The target was a response regulator from the FCB group, possibly just one domain of that protein.

Target sequence: MLFCRGWKKFSRKRCNKNMGNKIMIIDDEQDVLDYLTTVLQANGYEAMKCKTADQGMEMARKNRPDLICLDIMMPKETGISFYAKLKKTAEFKNVPVVIISGAIQRGEFDFRSYVDDDTIEEPEYYVEKPIVVDEFLNLVASLLSGQKTARDR

Starting binder sequence: SEEERRERVKRIVRRVLEAFAEKFGRGEGEPVEEFFEEVDREDIPVDELNRRAQRLFRRIIREYREANQ

Predicted structure:
């Protein structure tokens, strides 16, 4: 008998909504999508991969994600626009968003110059590439537990 | 500490690489064995460990896709 916890053939596939959290990854690089979904799936999460913001919105309506990982450097600045749209959409405004970035915000990324609606807060959660696996998984778990108190901005 | 974190990261990476090999490879383990031989040789920083693991994942996925075309 194996000592693993059933992430193999005998895993509990009995209910379609098992308690696993659903995480959506939006990035135009297929290698990043495949890598991150494998990391998440190996650690007990359901993962959805989308190559475009439009696909992400369509998929989110069909299968509401509990967390979204979003590449801000997708072509045509669609990542920033998509973040703003998520925060203005009642169905998704409370879904945590993690920004994945290969470029450092060094004064060139001024969120307010792209989003002038002051009711939309700047992104708080960033992961730089290359992704450090334990840091990424810790952040995901923290956000899914939803325990951020809104004491201070 | 630091040793506990590094050991934990190695365990996570091993689990991910093994899941990767089952999904996208044949599970022969040669690239995974080579990877951990290098990691065990010296104290490679966690960033570099993750960078090399990601590079190996990218190669495995690309070869799998090319073989499936």
């Amino acid at each position: 008998m194996l000592f693993c916890r059933g992430w193999k053939k005998f895993s509990r596939k009995r209910c379609n909504k098992n308690m696993g959290n659903k995480i959506m990854i939006i990035d135009d690089e297929q290698d990043v999508l495949d890598y991150l979904t494998t990391v998440l799936q190996a650690n007990g999460y359901e993962a959805m991969k989308c190559k475009t913001a439009d696909q992400g919105m369509e998929m989110a309506r069909k299968n509401r994600p509990d967390l979204i990982c979003l590449d801000i450097m997708m072509p045509k600045e669609t990542g920033i626009s998509f973040y703003a749209k998520l925060k203005k959409t009642a169905e998704f405004k409370n879904v945590p968003v993690v920004i994945i970035s290969g470029a450092i915000q060094r004064g060139e990324f001024d969120f307010r110059s792209y989003v002038d609606d002051d009711t939309i807060e700047e992104p708080e959660y960033y992961v730089e590439k290359p992704i450090v696996v334990d840091e990424f998984l810790n952040l995901v778990a923290s956000l899914l537990s939803g325990q951020k108190t809104a004491r201070d901005r | 500490s630091e040793e506990e974190r590094r050991e934990r990261v190695k365990r996570i990476v091993r689990r991910v690489l093994e899941a990767f090999a089952e999904k996208f490879g044949r599970g022969e383990g040669e690239p995974v064995e080579e990877f951990f031989e290098e990691v065990d040789r010296e104290d490679i920083p966690v960033d570099e460990l993750n960078r090399r693991a990601q590079r190996l994942f990218r190669r495995i996925i690309r070869e799998y896709r090319e073989a499936n075309q």

Every structure and binding outcome described here was computed, and none was measured.

The first round made V9A and V16F in helix 1 of the binder. The starting design could not be placed reliably on the target, so neither valine had a known partner. With these substitutions, the starting design was predicted to remain the better binder. The variant was just as hard to place, leaving no contacts to explain the decline.

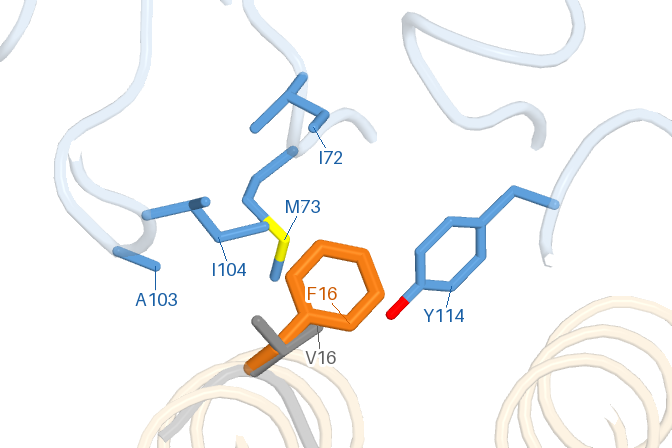
V16F near target I72, M73 and Y114, with the old binder laid onto the new pose; close-ups show old side chains in gray, new ones in orange and target residues in blue. The close-ups each come from a single predicted structure, whose polar contacts are dashed; some don't hold up in repeat predictions, and the text doesn't count them.

Round 2 paired R15P in helix 1 with R26D in a loop, replacing arginines with no established contacts. Predicted binding worsened, and the pose stayed uncertain. Proline interrupts a helix's backbone hydrogen bonding, a plausible cost, though the charge reversal at 26 may also have mattered.

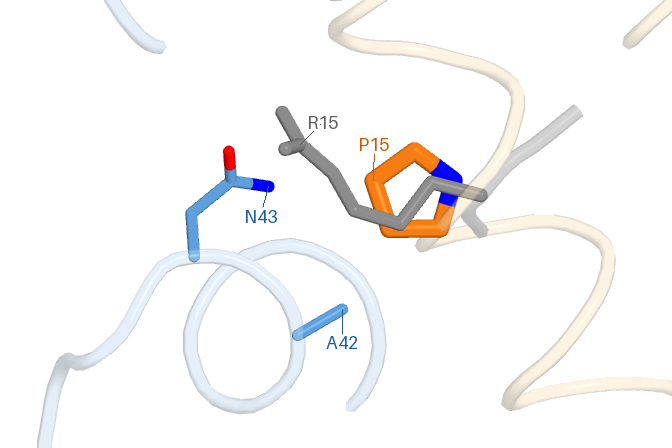
R15P with target A42 and N43.

Round 3 tried F20Y in helix 1 and R62Q in helix 3, again with no trustworthy contacts to start from. Given this pair, the expectation was diminished binding. One substitution added a hydroxyl and the other removed a charge, but without a settled pose I could not assign blame.

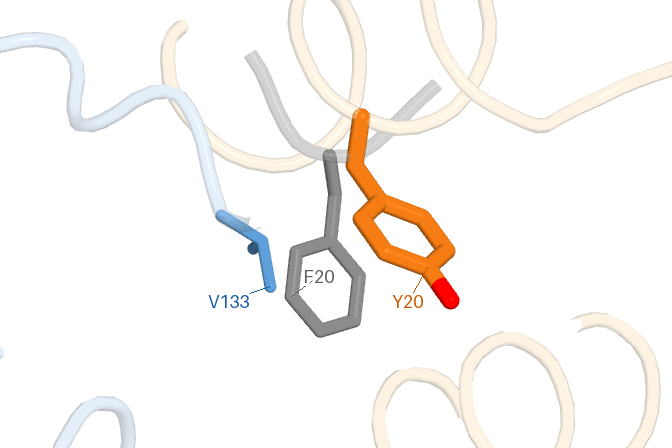
F20Y near target V133, with the old binder laid onto the new pose.

In round 4, N50E and Q54W replaced two amides on helix 3 whose partners were undefined. The prediction marked them as affinity-reducing. Neither the new acid nor the bulky indole had a dependable placement, so the cause remained open.

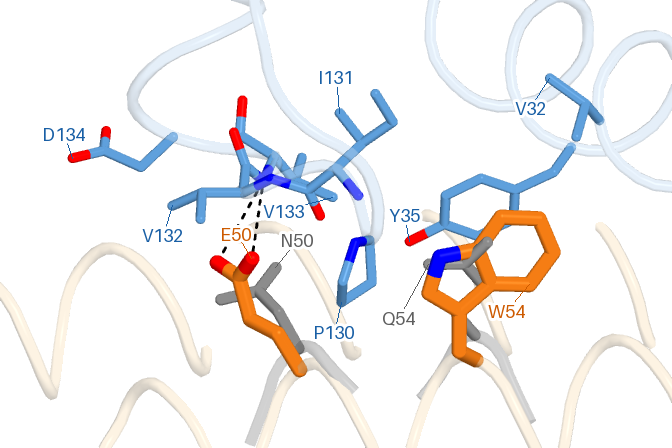
N50E and Q54W with target Y35 and P130 through D134.

Round 5 returned to helix 1 with V16N and K23R, neither old residue having a definite contact. The starting design was again computed to be the better binder, and no firm pose emerged. Asparagine is polar and a poor helix former, which may have contributed.

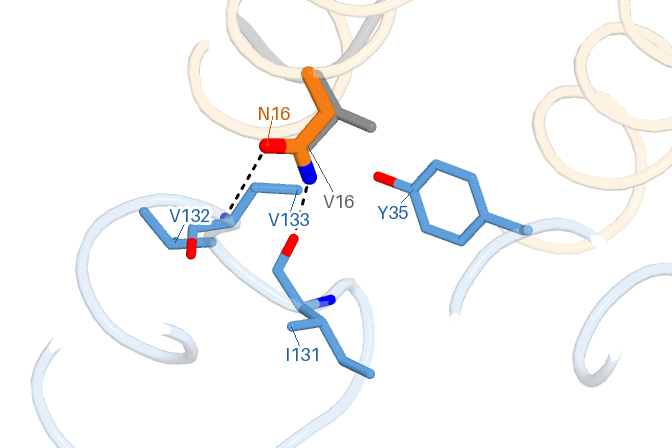
V16N near target Y35 and I131 through V133, with the old binder laid onto the new pose.

Round 6 combined R5Q with F20Y, both at helix 1 positions with no assignable partners. Modelled binding worsened, with the binder's placement still unresolved. Both variants carrying F20Y had now fallen behind, but it was never tested alone.

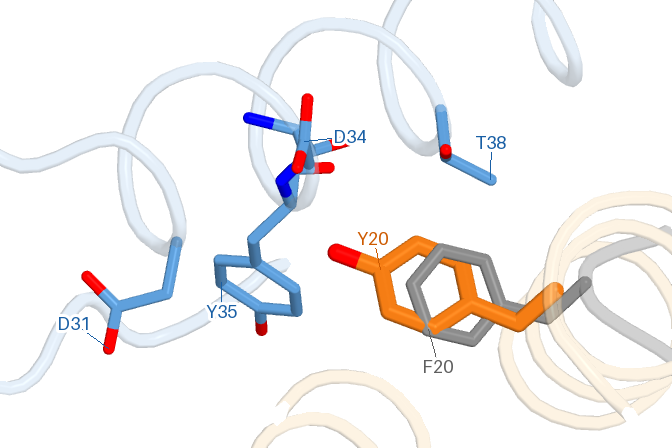
F20Y with target D31, D34, Y35 and T38.

Round 7 made a single substitution, E28L, at a binder loop glutamate with no known contact. Given E28L, binding was expected to improve, and this became the best design so far. The complex now took on a defined pose, with binder helices 1 and 3 against the target. Yet L28 made no consistent contact itself, so the effect was presumably indirect. Losing a negative charge might have eased the approach to an acidic surface, or leucine might have steadied the binder's fold.

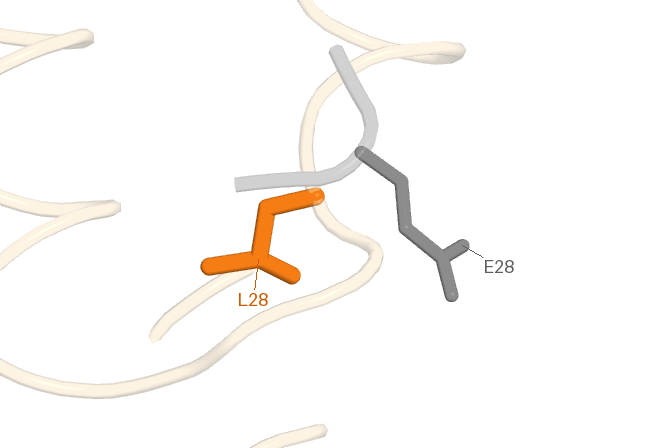
E28L, with the old binder laid onto the new pose and no target residue near enough to draw.

Round 8 added V16I and R65F to that design. Binder V16 had rested on target T38 and V39, while R65, on helix 3, lay against Q30 and formed salt bridges with D31 and D34. The pair was predicted to be strongly affinity-reducing, and the defined pose was lost. Phenylalanine cannot pair with carboxylates, so I suspected R65F more than the extra methyl group at 16.

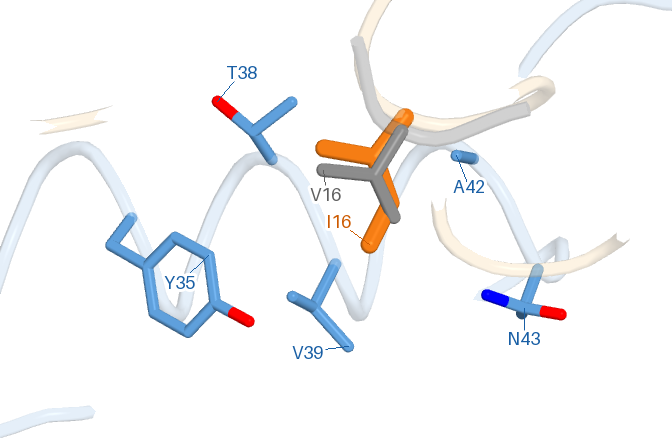
V16I among target Y35, T38, V39, A42 and N43, with the variant laid onto the earlier design's pose.

Round 9 tried A19S and F57L. On helix 1, A19 had only grazed target T38 and A42, whereas F57 on helix 3 sat against D34, Y35 and T38. The best design so far was predicted to remain the better binder by a wide margin. The variant could not be placed reliably. Leucine probably covered that stretch of target helix less well than a broad aromatic ring, although serine may also have weakened helix 1.

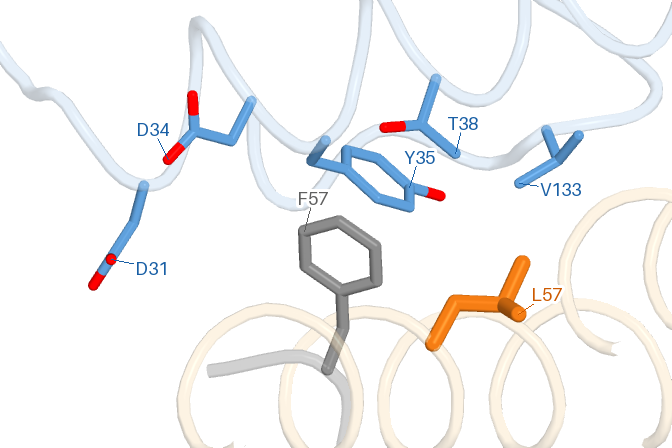
F57L with target D31, D34, Y35, T38 and V133.

Round 10 made N50Y and I61K on helix 3. Binder N50 had touched target V132 and hydrogen-bonded to the backbone of V133, and I61 had leaned on D31 and D34. Computed binding worsened sharply, and the pose dissolved. A lysine near two aspartates looks attractive on paper, but tyrosine could hardly reproduce a compact amide's bond to the backbone. That loss was a likely cause, though the two effects were not separated.

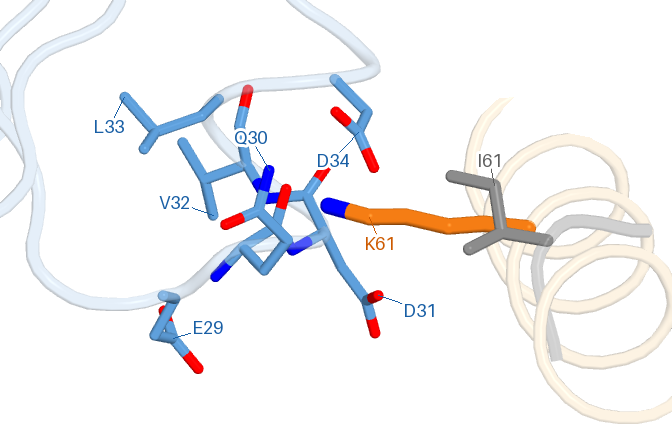
I61K beside target E29 through D34, with the variant laid onto the earlier design's pose.

Round 11 introduced R8L and R15P in helix 1. Binder R8 had formed a salt bridge with target D134, and R15 had lain against A42 while hydrogen-bonding to N43. Given these substitutions, much diminished binding was expected. No dependable pose survived. Neither replacement could supply arginine's polar interactions, and proline probably distorted a helix that now visibly carried part of the interface.

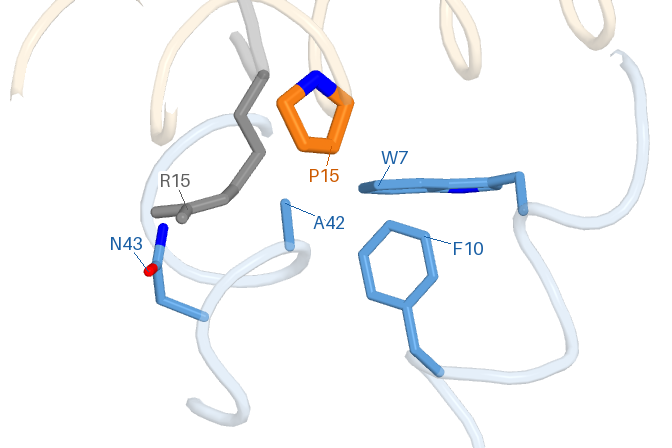
R15P with target W7, F10, A42 and N43.

Round 12 combined R5Q and I12F, also in helix 1. Binder R5 had lain along target D134, forming salt bridges with it and E135, while I12 nestled against V133, D134 and L137. The prediction classed the pair as strongly affinity-reducing, and the binder's position became uncertain. Glutamine gave up the charge that suited those acids, and phenylalanine may have been too large for the neighboring hydrophobic patch. Either could have been enough.

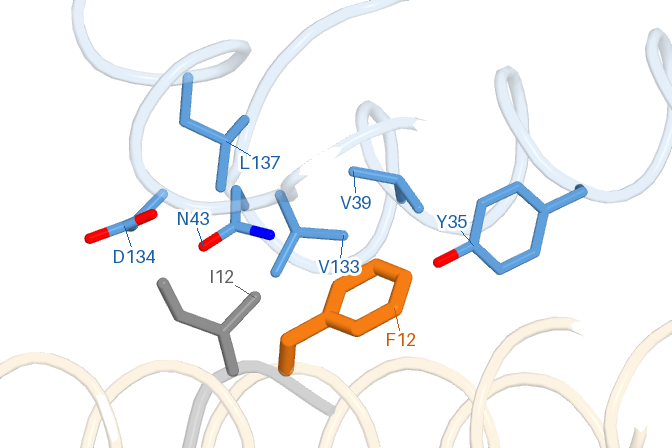
I12F near target Y35, V39, V133, D134 and L137, with the variant laid onto the earlier design's pose.

Round 13 brought back V16I, this time with R58Y on helix 3. Binder V16 had contacted target T38 and V39, and R58 had made a salt bridge with D31. With this pair, the best design so far was predicted to be outperformed, and both substitutions were carried forward. I16 now rested on V39, and Y58 lay against D31 and Y35, while binder I61 lost its contact with D31. An aromatic ring beside target Y35 may have more than repaid the lost salt bridge, though V16I could share the credit. Isoleucine was evidently tolerable at 16, which strengthened the case against R65F in round 8.

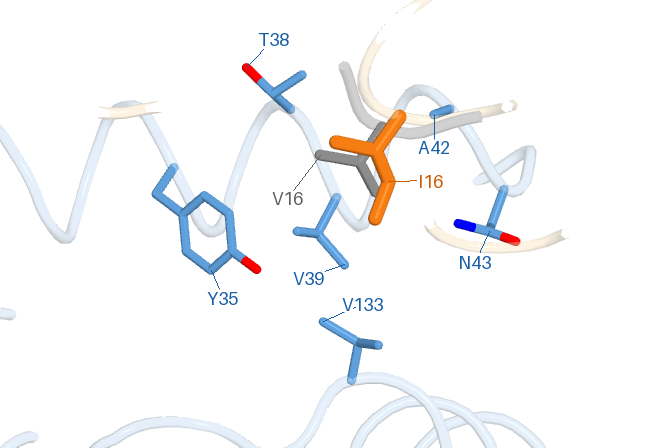
V16I with target Y35, T38, V39, A42, N43 and V133.

Round 14 made V9A and K23R in helix 1. Binder V9 had rested against target D134, and K23 had just brushed Q41. Predicted binding worsened greatly, and the variant had no secure pose. Alanine may have left too little side chain against the target. Arginine kept the charge at 23 but changed its shape, and those modest original contacts did not really explain so large a drop.

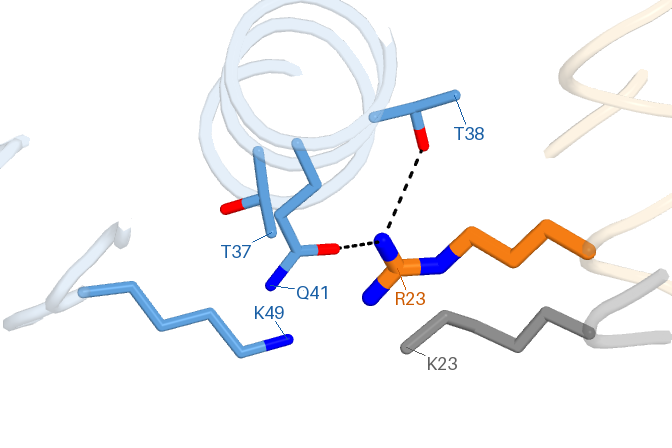
K23R with target T37, T38, Q41 and K49.

Round 15 tried I61A and E66R on helix 3. By now binder I61 only skimmed target D34, and E66 had no persistent partner. Given these substitutions, greatly improved binding was expected, and the variant became the best design so far. A61 still just skimmed D34 and R66 found no lasting contact, but binder R62 gained a salt bridge with target D31. A smaller residue at 61 may have let the helix settle closer, and swapping an acid for a base may have suited this acidic region. The gain could not be pinned on either alone.

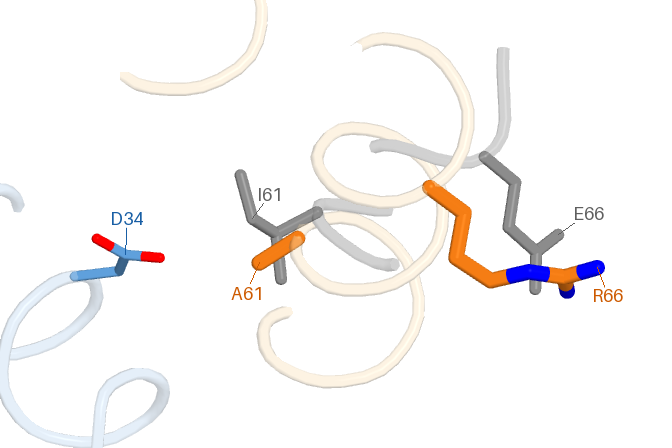
I61A and E66R with target D34.

Round 16 made V9M and I12L in helix 1. Binder V9 had touched target D134, and I12 had sat against V133, D134 and L137. The pair was predicted to be affinity-enhancing, and both were kept. M9 reached V133 as well as D134, and L12 retained the same partners, although binder R15 lost its contact with A42. The longer, flexible methionine probably covered more of the hydrophobic patch, and both new residues favor a helix more than the β-branched ones they replaced.

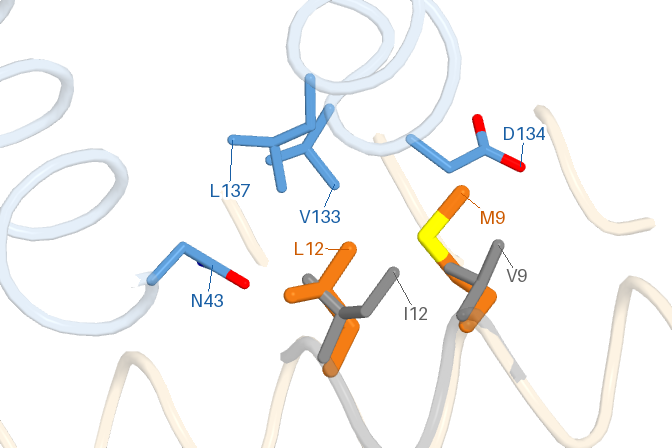
V9M and I12L with target N43, V133, D134 and L137.

Round 17 tested I16L alone, at the helix 1 position resting on target V39. With this substitution, the best design so far was predicted to remain the better binder. L16 still contacted V39, so the list of partners offered no explanation. Isoleucine's branch near the backbone may simply have fitted this spot more closely.

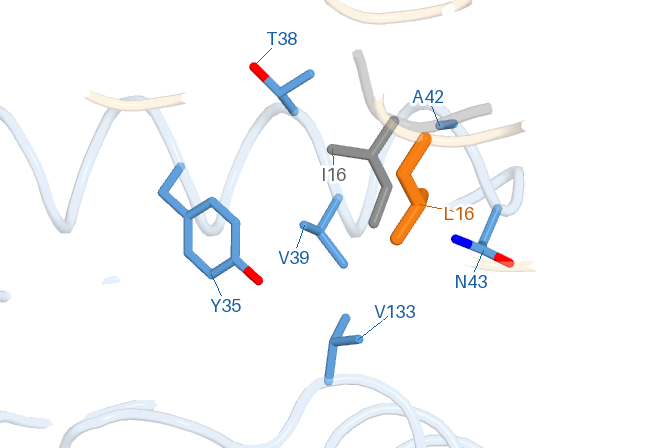
I16L with target Y35, T38, V39, A42, N43 and V133.

The best design overall was therefore the one from round 16, carrying V9M, I12L, V16I, E28L, R58Y, I61A and E66R. It had a confidently modelled interface and was predicted to bind far better than the starting design.

Final binder sequence: SEEERRERMKRLVRRILEAFAEKFGRGLGEPVEEFFEEVDREDIPVDELNRRAQRLFYRIAREYRRANQ

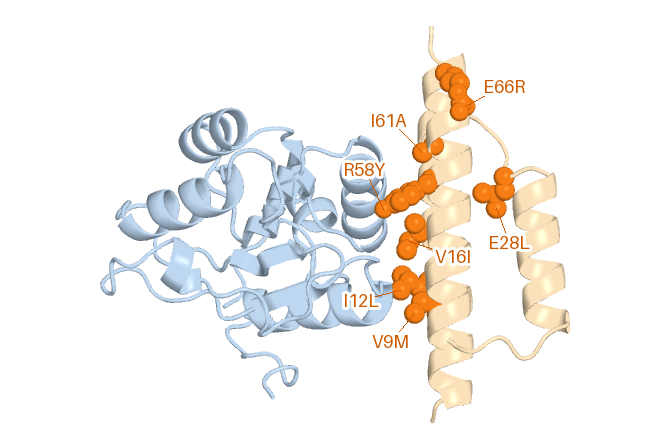
The final complex, with the target in pale blue, the binder in pale orange and side chains that differ from the start as orange spheres.

For this target, the predictions favored two binder helices with a hydrophobic center and basic ends. On helix 1, they favored aliphatic side chains: methionine at 9 against target V133 and D134, leucine at 12 against those residues and L137, and isoleucine rather than leucine at 16 against V39. Aromatic rings covered the target helix, with binder F20 on T38, F57 on D34, Y35 and T38, and Y58 on D31 and Y35.

Arginines met the target's acids, with binder R5 pairing with D134 and E135, R62 with D31, and R65 with D31 and D34. Amides suited the edge of the target loop, where binder N50 hydrogen-bonded to the backbone of I131 and V133, and Q54 to that of I131, while R51 lay on P130. Binder R15 added a hydrogen bond to target N43, and K23 bonded to T38 and Q41. A small residue at 61, and leucine at 28 and arginine at 66 in place of glutamates, were also favored despite little or no direct contact.

The predictions argued against proline in helix 1, removing the arginines that face acids, aromatic bulk at 12 or 50, and smaller side chains at 9 or 57. Those warnings all came from paired substitutions, so they are less certain than the predicted preferences for L28 and I16, each of which was tested alone.